# Minibinder variants against ribosomal protein uL22

The binder covers a helix and its flanking loops on uL22, a protein of the bacterial large ribosomal subunit. This surface runs from an aspartate, through histidine and asparagine side chains, to an exposed phenylalanine and a loop lysine.

Target sequence: MDSRAVTRYISQSSRKIRKTLALVKGKNVDHALNILHFSKEKAATVIEKTLRSALSNLMQGEEGQDVSADSVTIKEAFVNGGPVQKRFRARAQGRAARIRRPSSHLTIVITDGKN

Starting binder: SRRRAEALVEYLLLLALGAGRRRIRRARRRARRAGIKTGRIRESRRFLREKYMEFKRRGMSDEEAARAFRRKLMSYADDIIEFVN

Backbone model:
């Protein structure tokens, strides 16, 4: 059985999130949570929260109540770029400056291996 | 190394079990001498206790749960060390 969680409009670049995500791809969920909780990486918090959401979704079914986090693995994890906000900041010289605020969408799919 | 892993896991386990402050301070010093940055670990007592209690909810005795949790932590130790440092 698979479970999916998506966190959208993350105010971090997809590149930064991908760096931290690579550290946990393919690991079981218990291992990944232990790594992410102790990680110094800024993106680890959003990855941990998304992963916990996927696990909670999996555990909501009758079969999910017996599921241990160490029996569940990360099947798929990826980041897509989200909308980029373009802002103009007025300056004393009368010239506008562009500011880009990237956003990202994180998708995590976990599985208990029963398929 | 195994010595670093054992120092880390002793510290983590004592935090999870709610050991006395003196024992926790000794374990933290041993981990620091082994080259482990302990700042993030010090803040993780609630997380560690939650993980330990998962074993207890399976019906394990205190000794069984501590032994099982220790084995799990040992299996993750090198990765944890890499990520706290």
């Amino acid at each position: 059985m698979d479970s999916r969680a998506v966190t959208r409009y993350i105010s971090q670049s997809s590149r930064k999130i991908r760096k931290t995500l690579a550290l946990v791809k393919g690991k079981n969920v218990d291992h990944a949570l232990n790594i992410l909780h102790f990680s110094k990486e800024k993106a680890a918090t959003v990855i941990e929260k998304t992963l916990r959401s996927a696990l909670s979704n999996l555990m909501q079914g009758e079969e999910g109540q017996d599921v241990s986090a160490d029996s569940v693995t990360i099947k798929e994890a990826f980041v897509n770029g989200g909308p980029v906000q373009k802002r103009f900041r007025a300056r004393a010289q009368g010239r506008a400056a562009r500011i880009r605020r990237p956003s990202s969408h994180l998708t995590i799919v976990i599985t208990d291996g029963k398929n | 190394s195994r010595r670093r892993a054992e120092a880390l896991v002793e510290y983590l386990l004592l935090l999870a079990l709610g050991a006395g402050r003196r024992r926790i301070r000794r374990a933290r010093r041993r981990a620091r001498r082994a080259g482990i940055k302990t700042g993030r670990i010090r803040e993780s007592r609630r997380f560690l206790r939650e993980k330990y209690m998962e074993f207890k909810r399976r019906g394990m005795s205190d000794e069984e749960a501590a032994r099982a949790f220790r084995r799990k932590l040992m299996s993750y130790a090198d990765d944890i060390i890499e990520f706290v440092n």

Binder helices 3 and 4 and the loop before helix 3 make most of the contacts. Binder K51, K72 and Y76 engage target D30, while several hydrophobic side chains surround target F38.

Structures and outcomes here come from a prediction model and its interface score, with nothing measured in a lab. Each variant is compared with the reference, the best design so far, and all mutations are in the binder.

## 1. R58I

R58I, in helix 3, scores below the reference. The arginine only grazes target S68 and D70, yet the variant cannot be placed reliably. Lost long-range attraction to that aspartate may matter, but the contacts alone do not explain the drop.

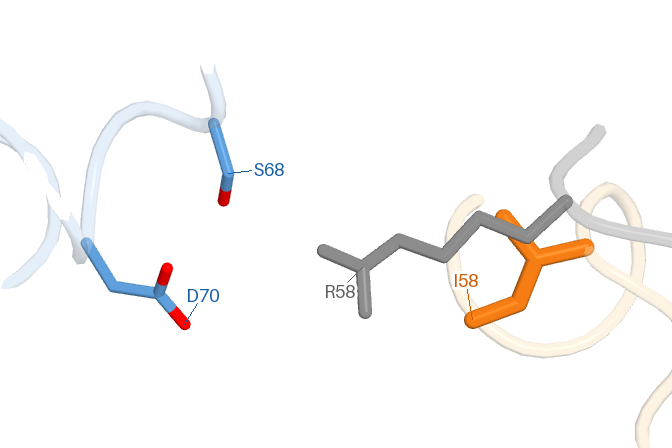
R58I near target S68 and D70, with the old side chain gray, the new one orange and target residues blue. Only one of the repeated predictions is pictured each time, with dashes for its possible hydrogen bonds; the text follows the consensus of the predictions, so the two can differ.

## 2. Y76S and D79W

Y76S with D79W, both in helix 4, leaves the score about level. Serine gives up the tyrosine's hydrogen bonds to target D30 and H31. Tryptophan replaces a hydrogen bond with packing across target H31, N34 and I35, which may compensate. Neither is kept.

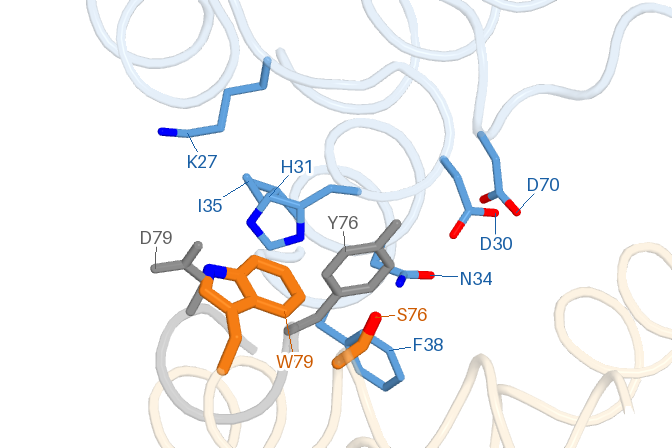
Y76S and D79W with target D30, H31, N34 and I35.

## 3. F47W

F47W, in helix 3, is computed to be neutral and is not retained. Either ring rests against target N34, H37 and F38, so the larger one seems to fit without adding much.

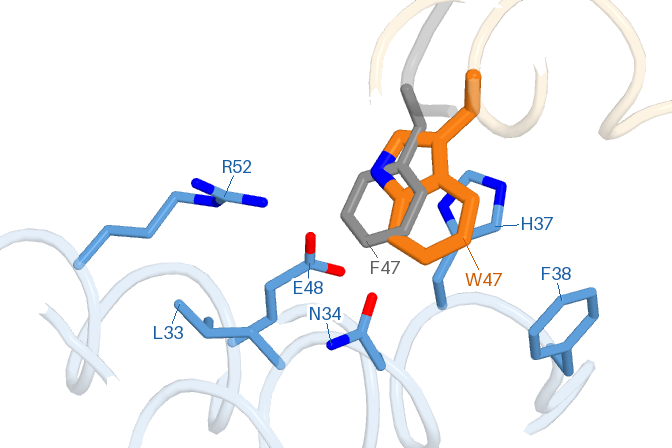
F47W beside target N34, H37 and F38.

## 4. R40Q and K51N

R40Q with K51N is expected to hurt. In the reference, binder loop residue R40 hydrogen-bonds to the backbone of target S39, and K51 in helix 3 forms a salt bridge with target D30. The variant has no dependable placement, and either mutation could be responsible.

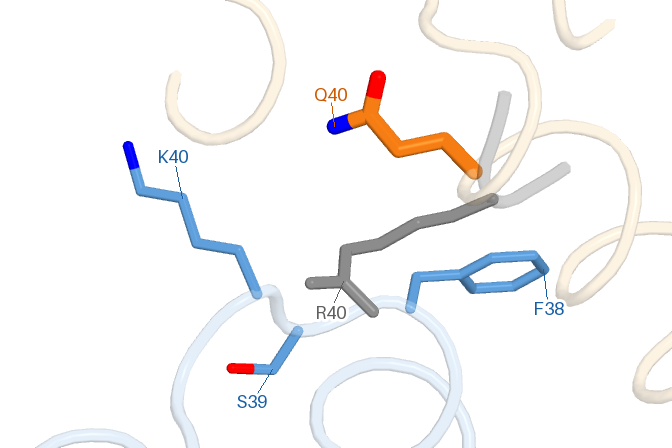
R40Q overlaid on the earlier pose, near target F38, S39 and K40.

## 5. F47S and D79I

Combining F47S and D79I gives a predicted loss. Serine removes the ring lying on target N34, H37 and F38, and isoleucine cannot reproduce the hydrogen bond to target H31. The new arrangement is uncertain, and the two effects cannot be separated.

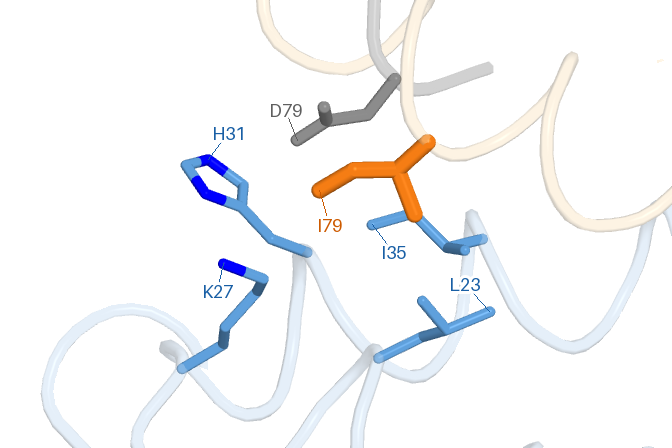
D79I among target L23, K27, H31 and I35.

## 6. L73Y

L73Y, in helix 4, scores far above the reference and replaces it. Leucine hardly reaches target N34, whereas tyrosine packs against it and forms a hydrogen bond. The longer side chain with its polar tip probably suits this exposed amide. The binder loop also shifts its contacts, with R42 bonding to the backbone of target H37 and F38.

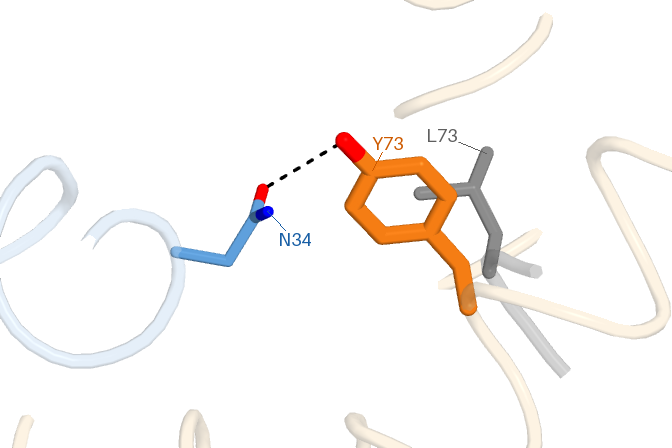
L73Y next to target N34.

## 7. F47W

On the L73Y background, F47W makes no appreciable difference. Tryptophan again covers target N34, H37 and F38, while the binder loop trades some contacts for others. Phenylalanine stays.

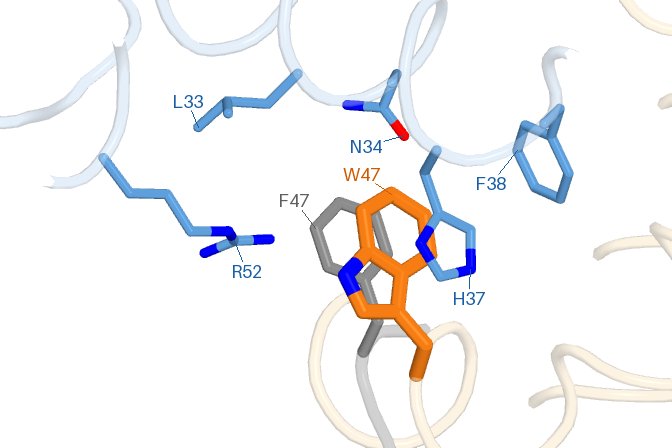
F47W with target L33, N34, H37, F38 and R52.

## 8. V84W

V84W, at the end of helix 4, scores about even and is set aside. Tryptophan packs against target F38, which valine only brushes in this reference. Binder G39 and R42 lose their hydrogen bonds to the target, possibly offsetting the added packing.

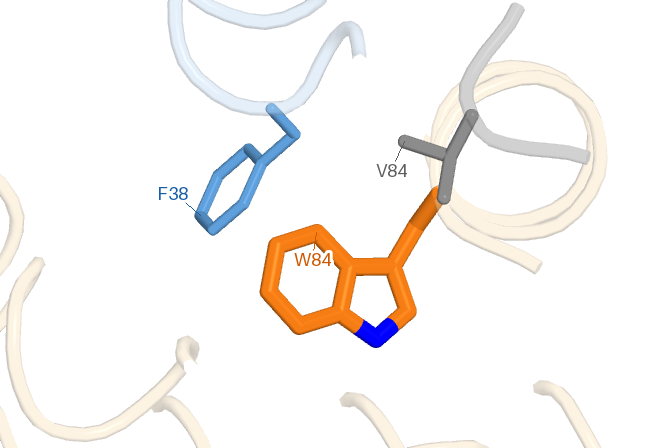
V84W beside target F38.

## 9. R40T

The loop mutation R40T is predicted to change little and is not kept. Threonine turns glancing contacts into packing on target F38 and K40, plus a hydrogen bond to the F38 backbone. Neighbouring loop hydrogen bonds disappear, suggesting an even exchange.

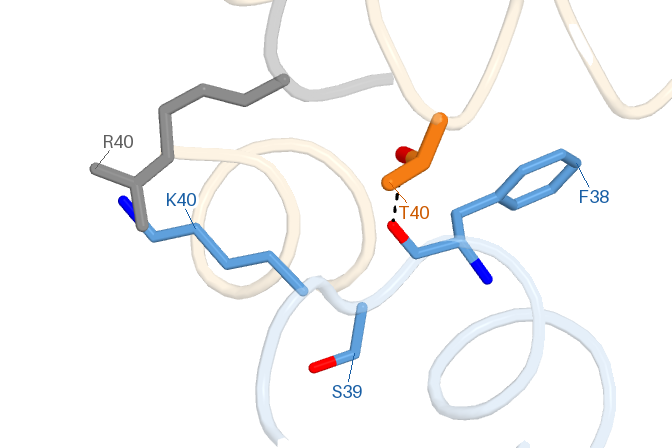
R40T near target F38, S39 and K40, with the old binder laid onto the new pose.

## 10. Y73T

Y73T is inferior by the score. Threonine makes no lasting target contact, so the hydrogen bond and packing with target N34 are lost. A hydroxyl apparently helps here only on a side chain long enough to deliver it.

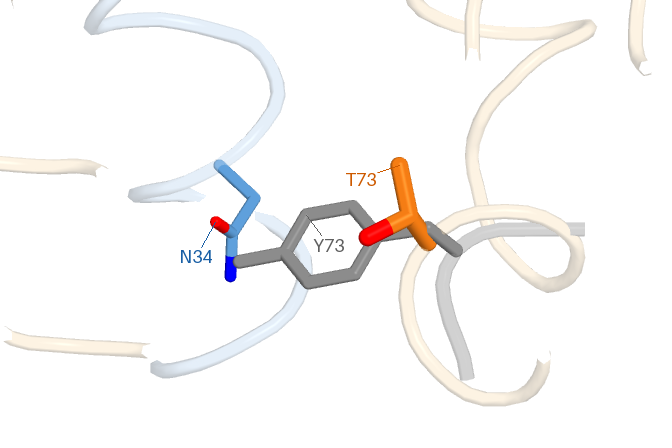
Y73T opposite target N34.

## 11. F47A and Y76I

F47A with Y76I brings a large predicted loss. Two binder rings go at once, one from target N34, H37 and F38, the other from target D30, H31 and N34. No reliable pose remains, plausibly because so much packing is removed.

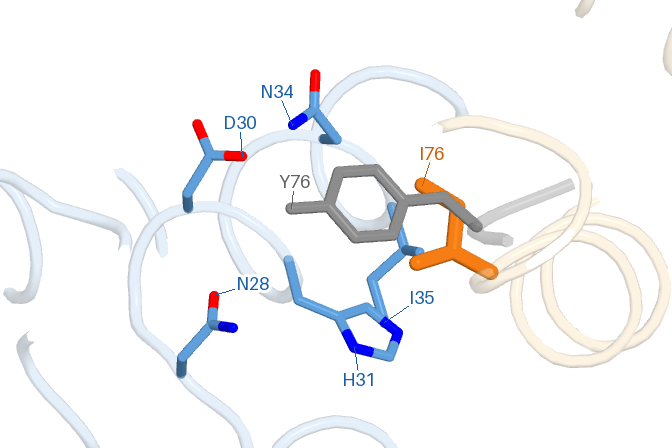
Y76I with target D30, H31, N34 and I35.

## 12. K51R and Y76S

K51R with Y76S is computed to be strongly unfavorable. Arginine keeps the charge but loses the salt bridge to target D30, only skimming target N34. Serine bonds to target H31 but also leaves D30. Since Y76S is tolerated in variant 2, the cost may reflect losing two partners of D30 together, or lacking that variant's tryptophan.

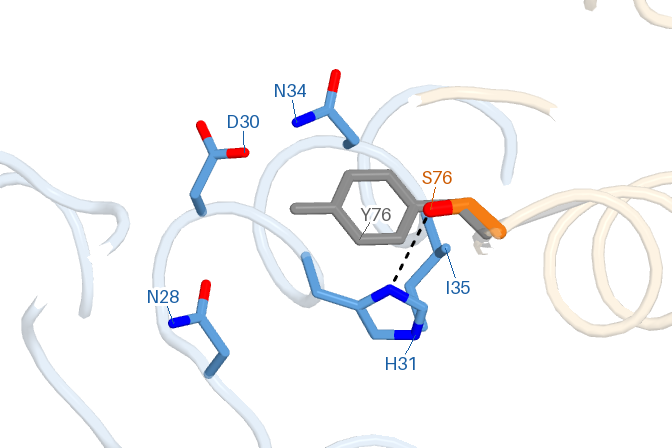
Y76S near target D30, H31 and N34.

## 13. L12I

L12I, in helix 1, roughly ties with the reference and is not adopted. Leucine touches target F38 and isoleucine has no consistent contact, so this interaction appears dispensable.

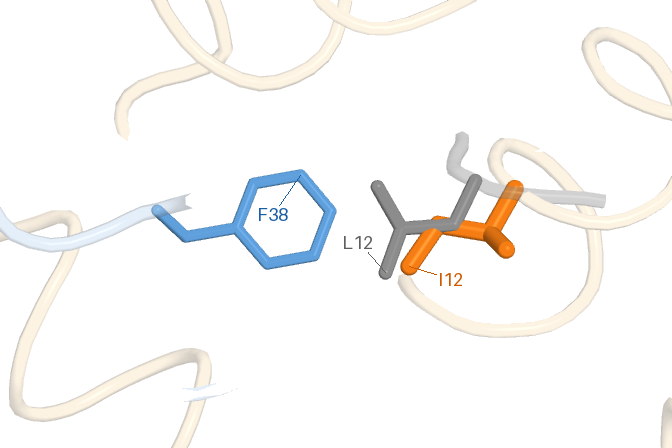
L12I and target F38.

## 14. R40Y and D79Q

R40Y with D79Q is superior by the score, and both join L73Y in the reference. Tyrosine packs against target K40, where arginine offered a like charge and little contact. Glutamine gives up the aspartate's salt bridge to target K27 but keeps the hydrogen bond to target H31 and packing on I35. This pair alone does not show which mutation helps.

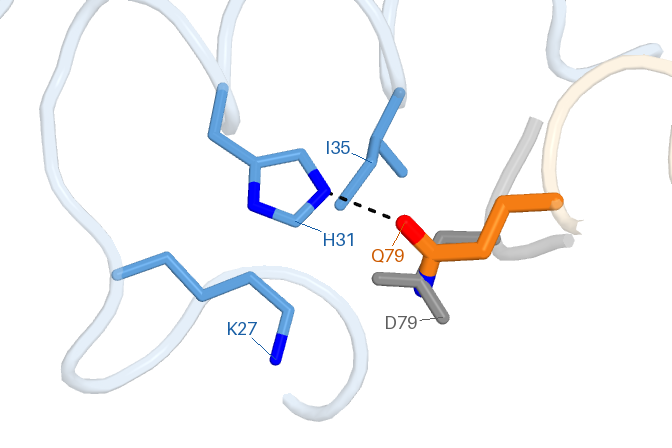
D79Q among target K27, H31 and I35.

## 15. Q79D

The reversion Q79D scores below the reference, so glutamine stays. Aspartate still hydrogen-bonds to target H31 but here loses contact with target I35. This isolates a contribution from glutamine, whose longer, neutral side chain may sit more comfortably beside a hydrophobic residue.

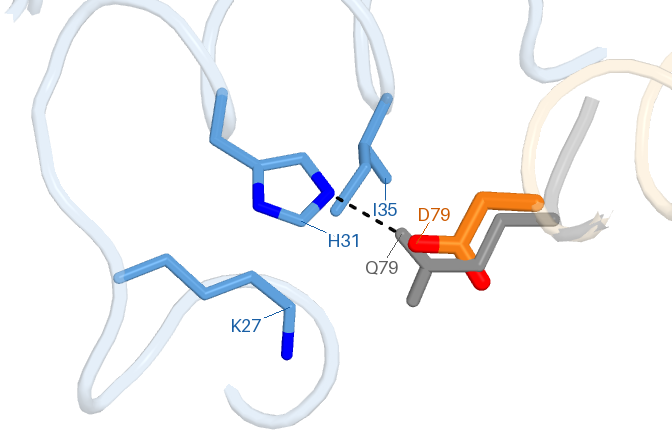
Q79D with target K27, H31 and I35.

## 16. F83V

F83V, in helix 4, yields a predicted gain and is carried forward. Valine keeps contact with target F38 and S39 but not I35. Meanwhile binder I41 gains packing on target F38, and binder Y76 on target D30. The smaller side chain may let the rest of the interface settle closer.

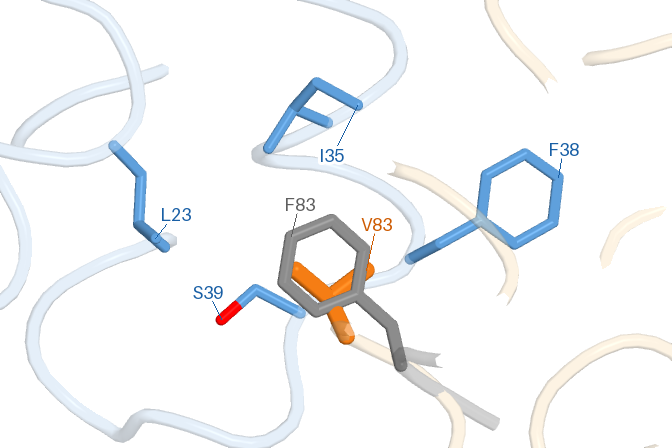
F83V beside target L23, I35, F38 and S39.

## 17. Y40E and K72N

Y40E with K72N is expected to hurt severely. The pair removes the ring on target K40 and a helix 4 salt bridge to target D30, and it makes the binder less positive. The variant has no trustworthy pose, and each mutation's share is unknown.

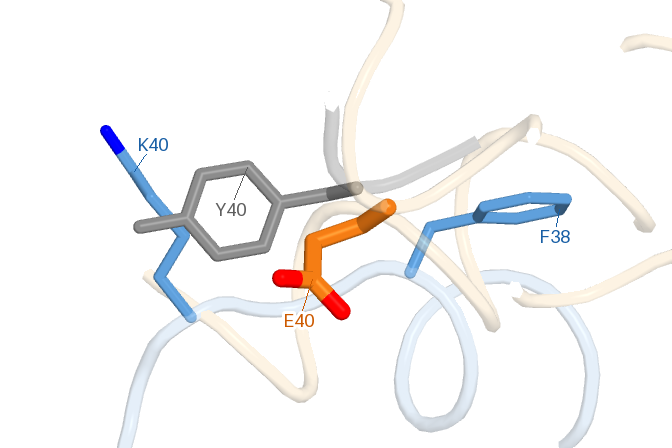
Y40E overlaid on the earlier pose, near target F38 and K40.

## 18. Y40R and F47W

Y40R with F47W scores on a par with the reference, which stands. Arginine adds hydrogen bonds to the backbone of target F38 and S39, and tryptophan adds packing on F38. As F47W alone is neutral on earlier backgrounds, tyrosine at binder position 40 is probably not essential.

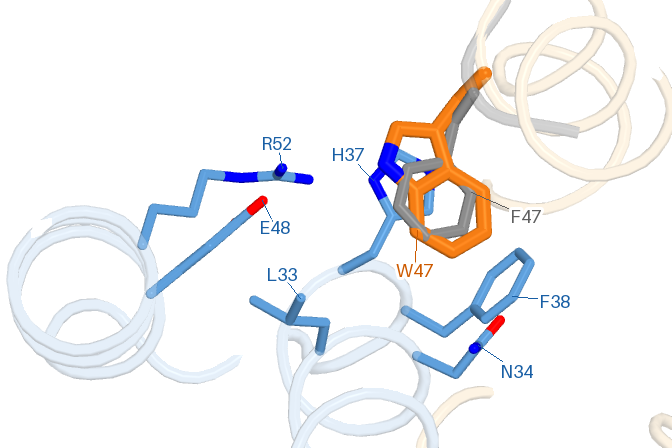
F47W near target N34, H37 and F38.

## 19. L48I and I80R

L48I with I80R scores far below the reference. Binder L48 in helix 3 only skims target F38, while I80 in helix 4 packs against it. The variant cannot be placed with confidence. A charge in this hydrophobic cluster is a plausible cause, though neither mutation is tested alone.

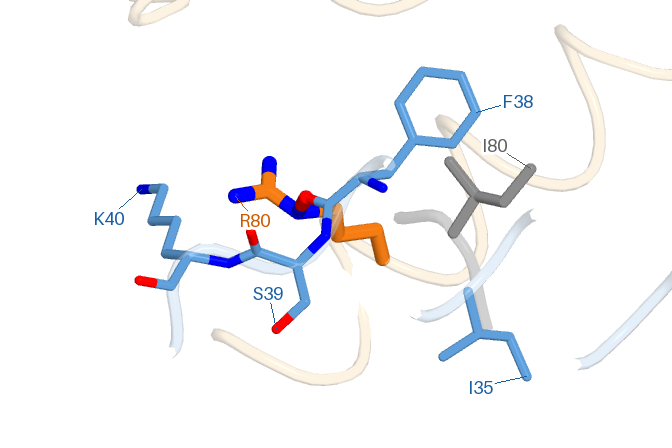
I80R with target I35, F38, S39 and K40.

## The final design

The best design, variant 16, carries R40Y, L73Y, D79Q and F83V. It scores far above the start and has a confidently predicted interface.

Final binder: SRRRAEALVEYLLLLALGAGRRRIRRARRRARRAGIKTGYIRESRRFLREKYMEFKRRGMSDEEAARAFRRKYMSYADQIIEVVN

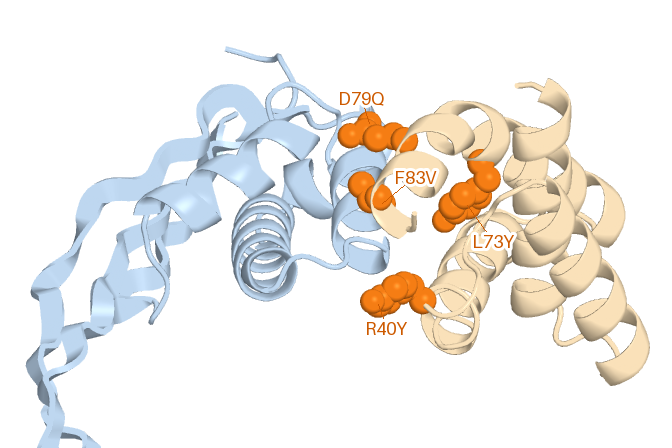
The final complex, with the target pale blue, the binder pale orange and side chains that differ from the start as orange spheres.

## What the predictions favor

Along the target's polar stretch, the predictions favor side chains long enough to both pack and hydrogen-bond: binder Y73 on target N34, binder Q79 on target H31 and I35, and binder Y76 on target D30 and H31. Lysines at binder positions 51 and 72 supply salt bridges to target D30.

Around target H37 and F38, they favor an aromatic residue at binder position 47 and hydrophobic packing from binder I41, I80, V83 and V84, with valine preferred to phenylalanine at 83. Extra bulk at 47 or 84 brings no predicted gain, and position 40 tolerates arginine, threonine or tyrosine.

On the binder, the predictions argue against a short side chain at 73, aspartate at 79 and isoleucine at 58. Paired mutations also suggest, less directly, avoiding small residues at 47, replacement of either lysine facing target D30, and a charge at 80 beside target F38.